An arginine stands on the β-sheet of our target, a SnoaL-like polyketide cyclase from Halobacteria, placing a positive charge right beside a stretch of hydrophobic side chains. That mixed surface was the site for a 73-residue minibinder. All structures and effects on binding described here came from computer prediction, and none was measured at the bench.

Here is the target: MATEPQTAKAVVRRYTEEGYNEENPAVIEETVADDVVVHGLHGVDGSLHGSDAYLEWAGDLFRAMPDAEVETESLIAEGDMAAVHWTISGTQEGQLGELPATGESFTMRALAFFRIEDGEIVEKWYNPDELSMLQQLGLTD

And here is the starting binder: MSKIELALKLNGIMNDILIEAMESGEASLEKLLEAFNLDPEVFKKIYKEPLSEEEIKEFGKEAVEKFKEILKN

Computed backbone of the complex, before any changes:
């Protein structure tokens, strides 16, 4: 299998499929830079800095939603940047930040942007449809 | 509708607009990111100001139109 690990699309695709969908933190560690900055993560005030903190957050996600799946609907790249439209689904089986374990399932769309340097994600902007998720989980008034 | 719930609804609408622009090919990735980064400042303004629900909805419409204009140009 031929891989282009330095292309922005290839990095994001591996990060998504092998990292998140296979729940493999080693792949996430390999695809994000040591000094990665991630914006928009649920349960994080402001931005998350560093691969160690990011891997801890991802581990919490895998434990809270072991059935989570990420479907790539479209993925574009220009230079060192990529943008992706995801459909994300899962069941809230464990607590994640302030989100209690409801046992309910959701499917939502998300938009994300990535900046890639030397084959690694150095910055990510994540914007899920949080209201849709919260409504499906029964966590809105 | 709470201010927080309204802000989240507006974020979803803006997200849909950005996704449509991305998938139609109308906007470059640079323009998509420029429009996306405008979004957090819009939310902060809506959330922080002592606005009525009707004023928040009208401000939200203006913000959506501003996103569309950025993506168009």
């Amino acid at each position: 299998m031929a891989t282009e690990p330095q292309t922005a699309k290839a990095v994001v695709r591996r990060y998504t499929e092998e990292g998140y969908n296979e729940e493999n933190p080693a792949v996430i560690e390999e695809t994000v830079a040591d000094d990665v900055v991630v914006h928009g993560l649920h349960g994080v005030d402001g931005s998350l800095h560093g691969s160690d903190a990011y891997l801890e957050w991802a581990g919490d996600l895998f434990r809270a939603m072991p059935d989570a799946e990420v479907e790539t609907e479209s993925l574009i790249a220009e230079g060192d940047m990529a943008a992706v439209h995801w459909t994300i689904s899962g069941t809230q089986e464990g607590q994640l930040g302030e989100l209690p374990a409801t046992g309910e399932s959701f499917t939502m769309r998300a938009l994300a942007f990535f900046r890639i340097e030397d084959g690694e994600i150095v910055e990510k902007w994540y914007n899920p449809d949080e209201l849709s998720m919260l409504q499906q989980l029964g966590l809105t008034d | 509708m709470s201010k927080i719930e309204l802000a989240l609804k507006l974020n979803g609408i803006m997200n849909d607009i950005l996704i449509e622009a991305m998938e139609s090919g109308e906007a470059s990735l640079e323009k998509l990111l420029e429009a996306f980064n405008l979004d957090p400042e819009v939310f902060k303004k809506i959330y922080k100001e002592p606005l009525s629900e009707e004023e928040i909805k009208e401000f939200g419409k203006e913000a959506v139109e501003k996103f569309k204009e950025i993506l168009k140009n």

The binder's first helix ran across the site from target Leu131 to Ser74, passing that arginine, Arg109. Its second helix covered target Ile76, Phe113 and Trp125. Each variant was made from the best design so far, which I'll call the parent.

## Variant 1: I19T/L29F/L32I/F36H

We begin with I19T/L29F/L32I/F36H. In the binder's first helix, Ile19 lay against target His85, Arg109 and Leu111. In the second, Leu29 filled a pocket including target Ile76, Met81 and Ala83, and joined binder Leu32 and Phe36 around target Phe113.

Relative to the parent, these mutations seemed to strongly disfavor predicted complex formation. No reliable binding arrangement emerged. Reshaping four hydrophobic contacts probably spoiled the fit, though we can't single one out.

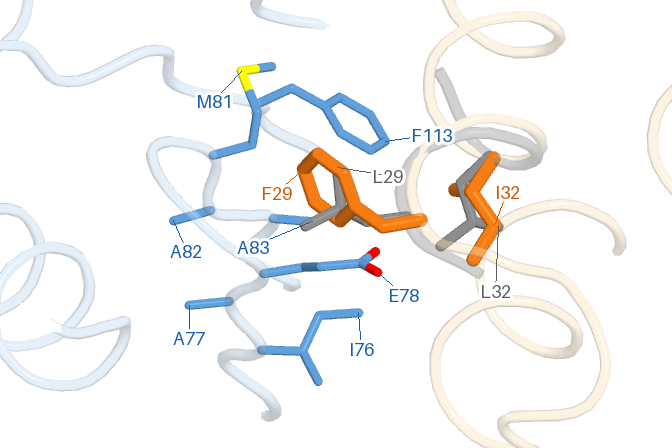
L29F and L32I near target Ile76, Met81 and Phe113, with old side chains gray, new ones orange and target residues blue. Only one of the repeated predictions is pictured each time, with dashes for its possible hydrogen bonds; the text goes by what most predictions agree on, which may be fewer bonds.

## Variant 2: D16N/S28N

Before D16N/S28N, binder Asp16 formed a salt bridge from the first helix to target Arg109, while loop residue Ser28 grazed target Glu78.

In this variant, the modelled interaction was preserved, and the parent stayed. Asn16 hydrogen-bonded to the same arginine and Asn28 remained peripheral, suggesting that a neutral partner could serve the arginine about as well.

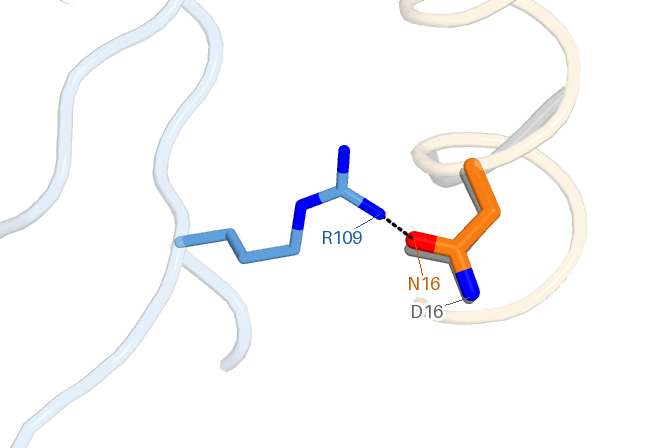
D16N beside target Arg109.

## Variant 3: P50N

P50N replaced a binder loop proline that had no lasting contact with the target.

Introducing it increased predicted affinity, and this variant became the parent. Asn50 also stayed clear of the target, although binder Glu5 now rested against target Thr140. The contacts offered no direct explanation.

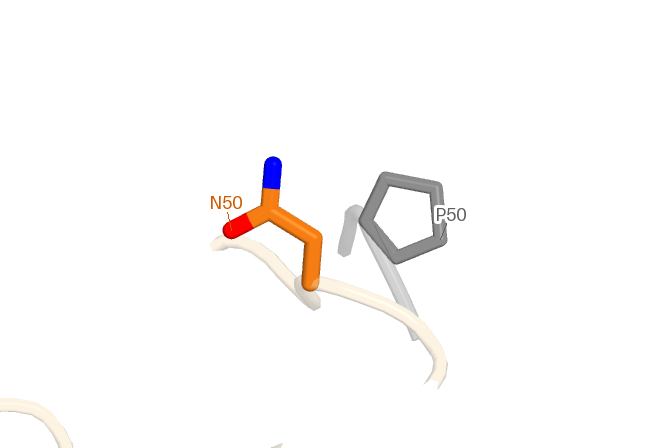
P50N, with no target residue close enough to draw.

## Variant 4: E5D/N15K/I19T/F36Y

Now consider E5D/N15K/I19T/F36Y. Along the binder's first helix, Glu5 touched target Leu131 and Thr140, Asn15 hydrogen-bonded to target Asn127, and Ile19 spanned target His85, Arg109 and Leu111. Binder Phe36 met target Phe113, Trp125 and Asn127.

The variant was predicted to lose much of its affinity. The binder shifted: Asp5 disengaged, Lys15 made only glancing contacts, Thr19 kept just target His85, and Tyr36 lost target Trp125. A lysine near target Arg109 may have added repulsion to the poorer packing.

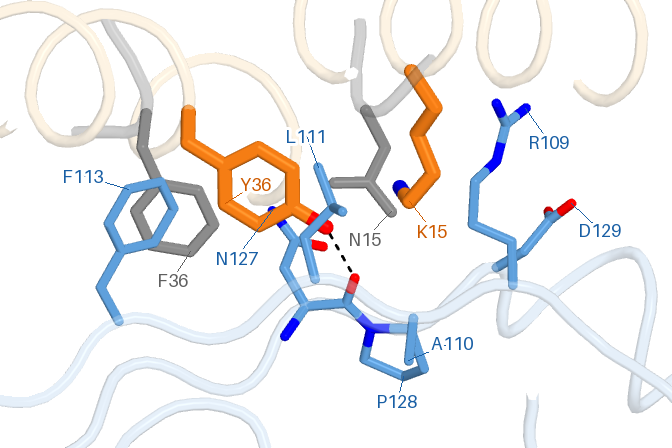
N15K and F36Y near target Arg109, Phe113 and Asn127.

## Variant 5: N15D/N37Y

N15D/N37Y changed two binder asparagines. Asn15 touched target Leu111 and bonded to both backbone and side chain of target Asn127; Asn37, on the second helix, brushed target Trp125.

Given these mutations, the variant was expected to fall short of the parent in binding. Asp15 traded its old contacts for a salt bridge with target Arg109, and Tyr37 leaned on the tryptophan. Either mutation could have been responsible, so notice that a new salt bridge guaranteed nothing.

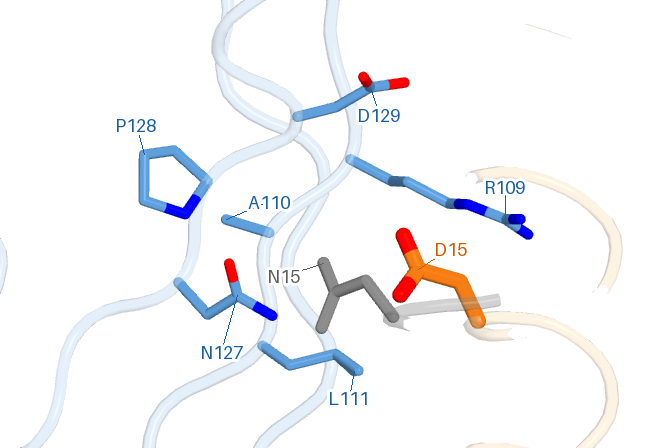
N15D among target Arg109, Leu111 and Asn127.

## Variant 6: M22F/L29T

M22F/L29T addressed one end of the site. Met22, on the binder's first helix, lay across target Ser74, Ile76, Ala83, Val84 and His85, next to the pocket holding binder Leu29.

The model said this pair greatly weakened the interface, and it could no longer place the binder with confidence. A rigid ring may have fitted poorly where flexible methionine lay, or small, polar threonine may have underfilled the pocket.

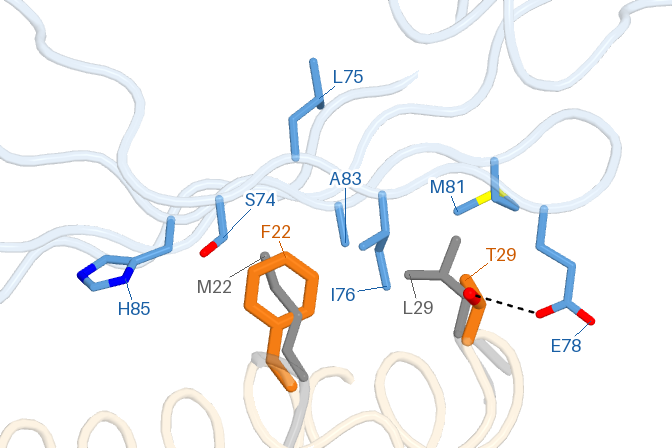
M22F and L29T near target Ser74, Ile76, Met81 and His85.

## Variant 7: G12Q/L29I

Next came G12Q/L29I. Gly12, on the binder's first helix, scarcely reached target Asp129. Binder Leu29 occupied its pocket and made a backbone hydrogen bond to target Glu78.

Compared with the parent, the pair appeared to favor complex formation in the model, and both mutations were carried forward. Gln12 lay against target Asp129 and hydrogen-bonded to it, while Ile29 kept all of leucine's contacts. The added bond was a plausible cause, but neither mutation was tried alone.

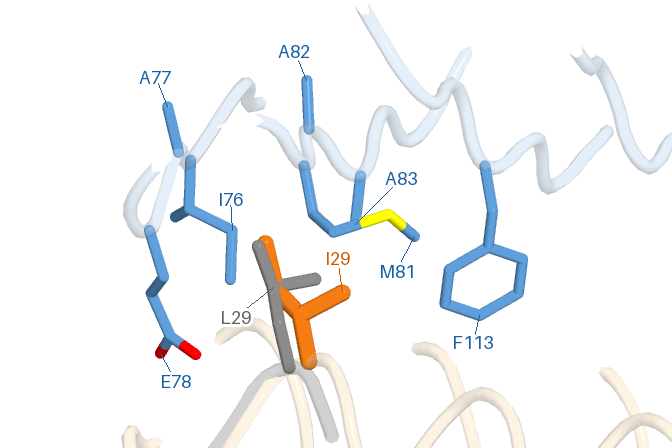
L29I among target Ile76, Glu78, Met81, Ala83 and Phe113.

## Variant 8: N15L

N15L put a hydrophobic side chain where binder Asn15 had hydrogen-bonded to target Asn127.

In this variant, the predicted interaction was maintained, and the parent was kept. Leu15 settled against target Leu111 and Asp129, and binder Asn11 gained a hydrogen bond to the backbone of target Pro128. Together these may have offset the lost bonds.

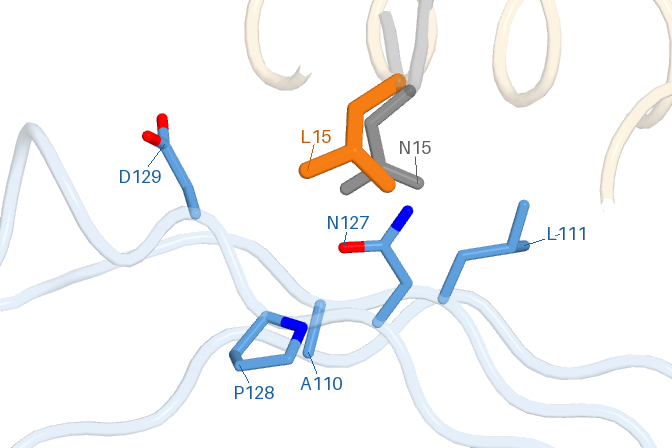
N15L beside target Leu111, Asn127 and Asp129.

## Variant 9: Q12V/L32V

Q12V/L32V placed valines at binder Gln12, the partner of target Asp129, and binder Leu32, which rested on target Phe113.

Introducing them sharply decreased computed affinity. Val12 lost the hydrogen bond and only skimmed target Arg109, while Val32 still reached the phenylalanine. The first helix also lost contacts with target Glu130 and Leu131. Valine is short and a poor helix former, which could have mattered at either position.

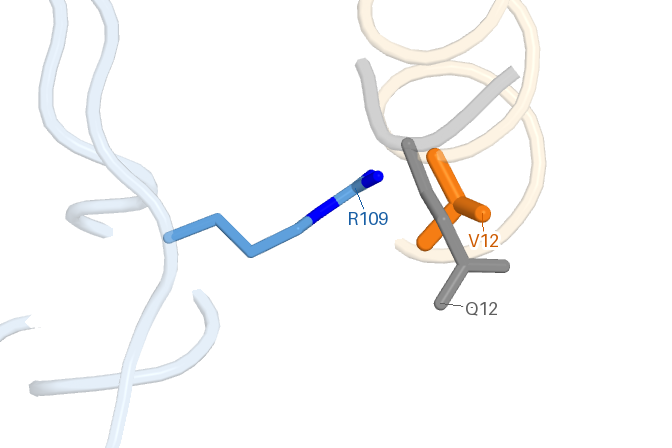
Q12V near target Arg109, with the old binder laid onto the new pose.

## Variant 10: M1P/E30K/D39Y/L51M

M1P/E30K/D39Y/L51M took us to the margins. Binder Met1 and Leu51 sat in loops without stable target contacts; on the second helix, Glu30 grazed target Glu78 and Asp39 grazed target Asn127.

The variant was predicted to gain affinity and became the parent. Pro1 and Met51 stayed off the interface, Lys30 remained near target Glu78, and Tyr39 brushed target His42. Binder Asn11 gained a bond to the backbone of target Pro128. Relieving repulsion between the two glutamates may have helped, but such faint contacts left the cause open.

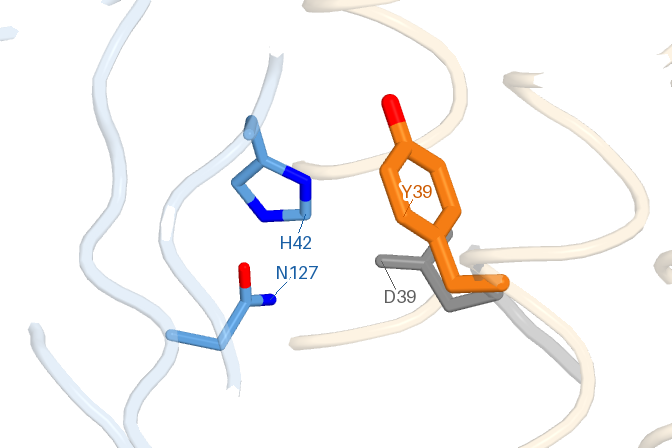
D39Y near target His42 and Asn127.

## Variant 11: K3Q

K3Q removed a charge early in the binder's first helix, where Lys3 had no persistent target contact.

Given K3Q, the variant was expected to roughly equal the parent in binding, and it wasn't retained. Gln3 found no partner either, consistent with a position outside the interface.

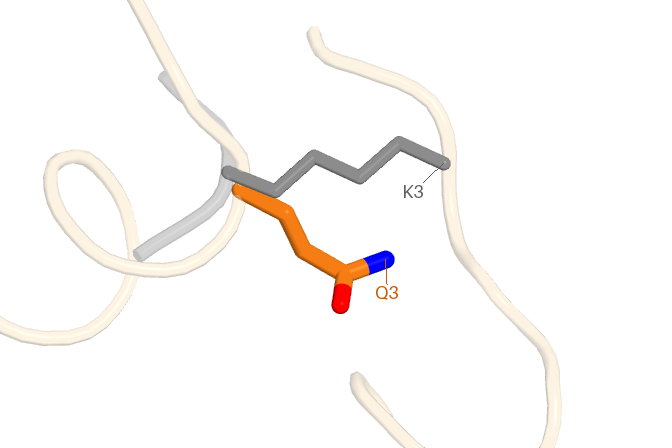
K3Q, with no target residue near enough to show.

## Variant 12: N37K/E69K

N37K/E69K added two lysines to the binder. Asn37 had lightly touched target Trp125, while Glu69, on the third helix, had no regular target contact.

According to the model, the pair left the interface about as strong, so the parent stood. Lys37 lay against the tryptophan and Lys69 stayed uninvolved. Extra contact at this edge apparently added little.

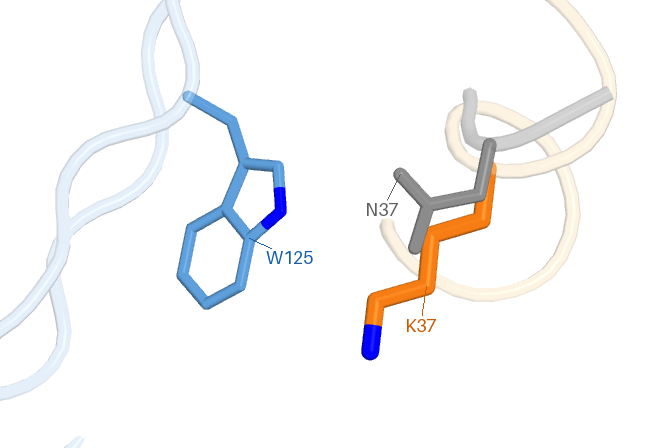
N37K beside target Trp125.

## Variant 13: I19V/E23F

I19V/E23F returned to the first helix. Binder Ile19 contacted target His85, Arg109 and Leu111, and binder Glu23 hydrogen-bonded to target Ser74 and His85.

Relative to the parent, the pair seemed to heavily disfavor modelled complex formation. Val19 no longer packed against the arginine, and Phe23 covered the same serine and histidine without bonding to them. Shorter reach, unsatisfied polar groups or both could explain the loss.

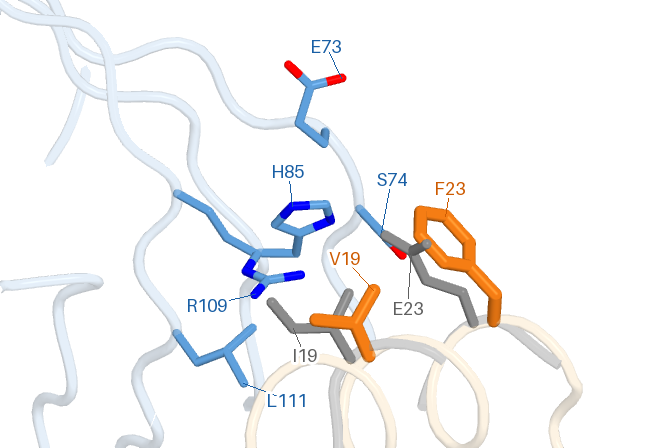
I19V and E23F near target Ser74, His85, Arg109 and Leu111.

## Variant 14: N37Y

Here N37Y came alone, replacing the binder asparagine that just reached target Trp125.

In this variant, the predicted interaction was greatly weakened. Tyr37 both packed against the tryptophan and hydrogen-bonded to it, but binder Asn15 lost packing with target Asn127, as did binder Ile29 with target Phe113. Since flexible lysine had been tolerated, accommodating a rigid ring may have disturbed more valuable contacts.

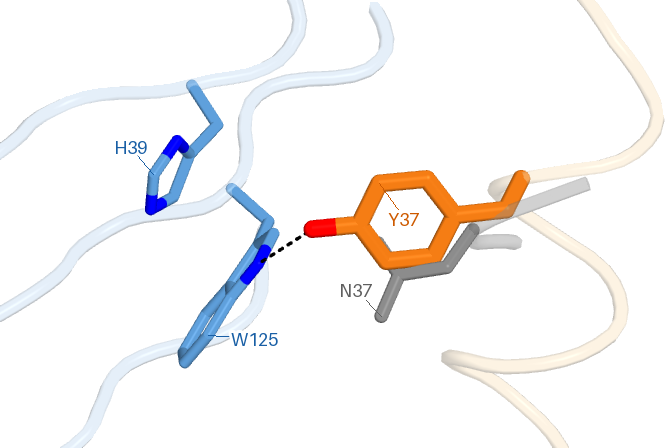
N37Y beside target His39 and Trp125.

## Variant 15: L32T/F36W

L32T/F36W altered two binder residues resting on target Phe113, with Phe36 also meeting target Trp125 and Asn127.

Introducing the pair decreased predicted affinity. Both new side chains kept those partners, and Trp36 also reached target His39, so the contacts explained little. Threonine may have been too polar for this patch, or tryptophan too bulky.

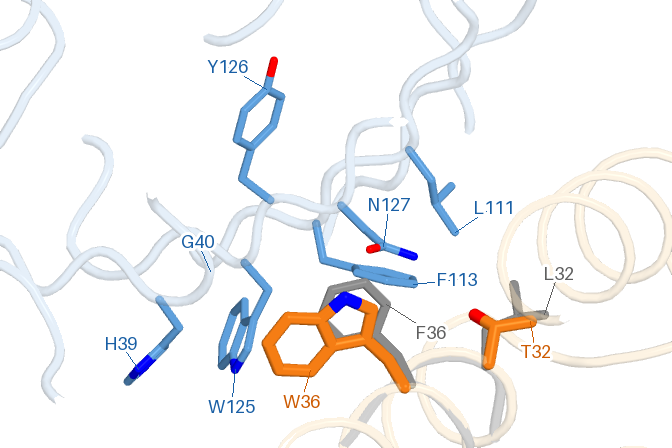
L32T and F36W near target His39, Phe113, Trp125 and Asn127.

## Variant 16: N11W/I19G/E23Y/L33F

Take N11W/I19G/E23Y/L33F. Binder Asn11 bonded to target Asn127 and Pro128, binder Ile19 and Glu23 flanked target His85, and binder Leu33 touched target Phe113 and Trp125.

The variant was computed to lose a great deal of affinity. The binder moved, with Trp11 spreading over target Arg109 and Asn127 through Asp129, and Phe33 adding target Met81. Gly19 and Tyr23 hardly reached the target. The new aromatic contacts probably couldn't compensate, and glycine may also have loosened the helix.

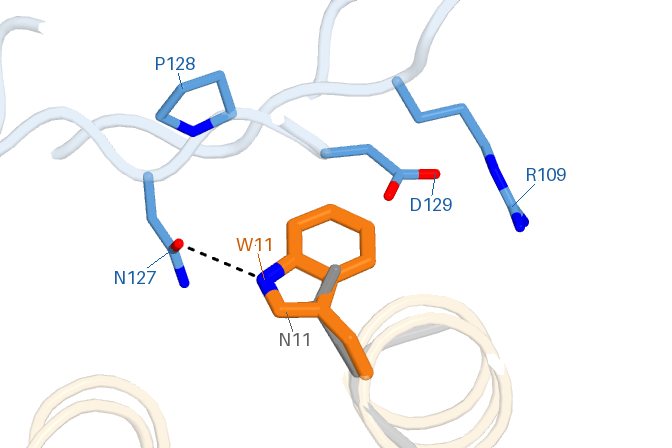
N11W near target Arg109, Asn127, Pro128 and Asp129, with the old binder laid onto the new pose.

## Variant 17: N15L

N15L recurred in the newer parent, where binder Asn15 touched target Leu111 and hydrogen-bonded to target Asn127.

Given this mutation, the variant was expected to match the parent in binding, and it wasn't adopted. Leu15 contacted target Leu111, Asn127 and Asp129, while binder Ile19 lost some packing. Again, a similarly sized nonpolar side chain seemed able to stand in for the hydrogen bonds.

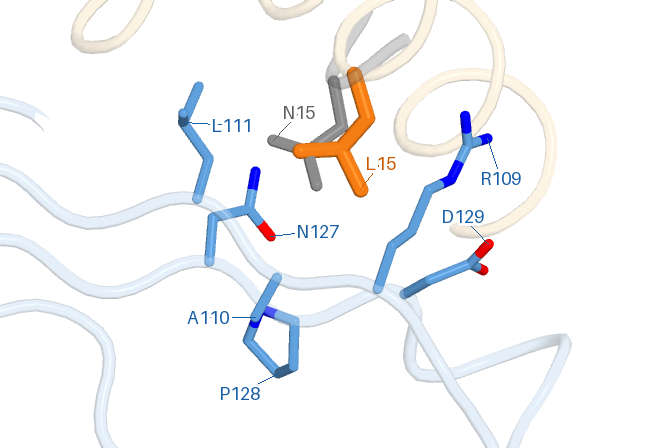
N15L among target Arg109, Leu111, Asn127 and Asp129.

## What the target wanted

The best design was variant 10, which had accumulated M1P/G12Q/L29I/E30K/D39Y/P50N/L51M. It was predicted to bind far better than the starting binder, with a confidently modelled interface.

Here is its sequence: PSKIELALKLNQIMNDILIEAMESGEASIKKLLEAFNLYPEVFKKIYKENMSEEEIKEFGKEAVEKFKEILKN

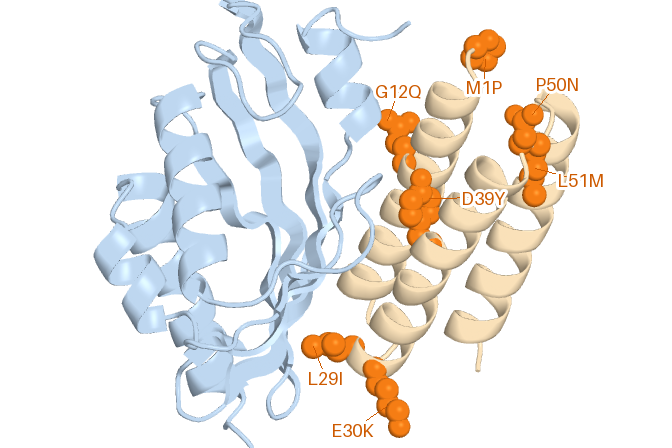
The final complex, with the target pale blue, the binder pale orange and side chains that differ from the start as orange spheres.

So what should you take home? The predictions favored a hydrophobic face fitted to the target's sheet: binder Leu18 and Ile19 on target Leu111, binder Met22 and Ile29 around target Ile76 and Ala83, and binder Leu32, Leu33 and Phe36 around target Phe113. Binder Leu8 and Lys9 extended that face to target Leu131. At binder position 29, they favored designs with isoleucine or leucine over those with phenylalanine or threonine.

They also favored polar partners along the first helix: Asn11 for target Asn127 and Pro128, Gln12 for target Asp129, aspartate or asparagine at 16 for target Arg109, and Glu23 for target Ser74 and His85. Binder position 15 accepted asparagine or leucine, whereas both variants with a charge there fared worse.

The predictions argued against shrinking binder Ile19 or replacing binder Leu32 or Phe36, although those mutations always came with others. The clearest single warning was tyrosine at binder position 37. Overall, they favored keeping the central fit and its polar partners intact while exploring the loops and margins, where some gains arose that the contacts could not explain.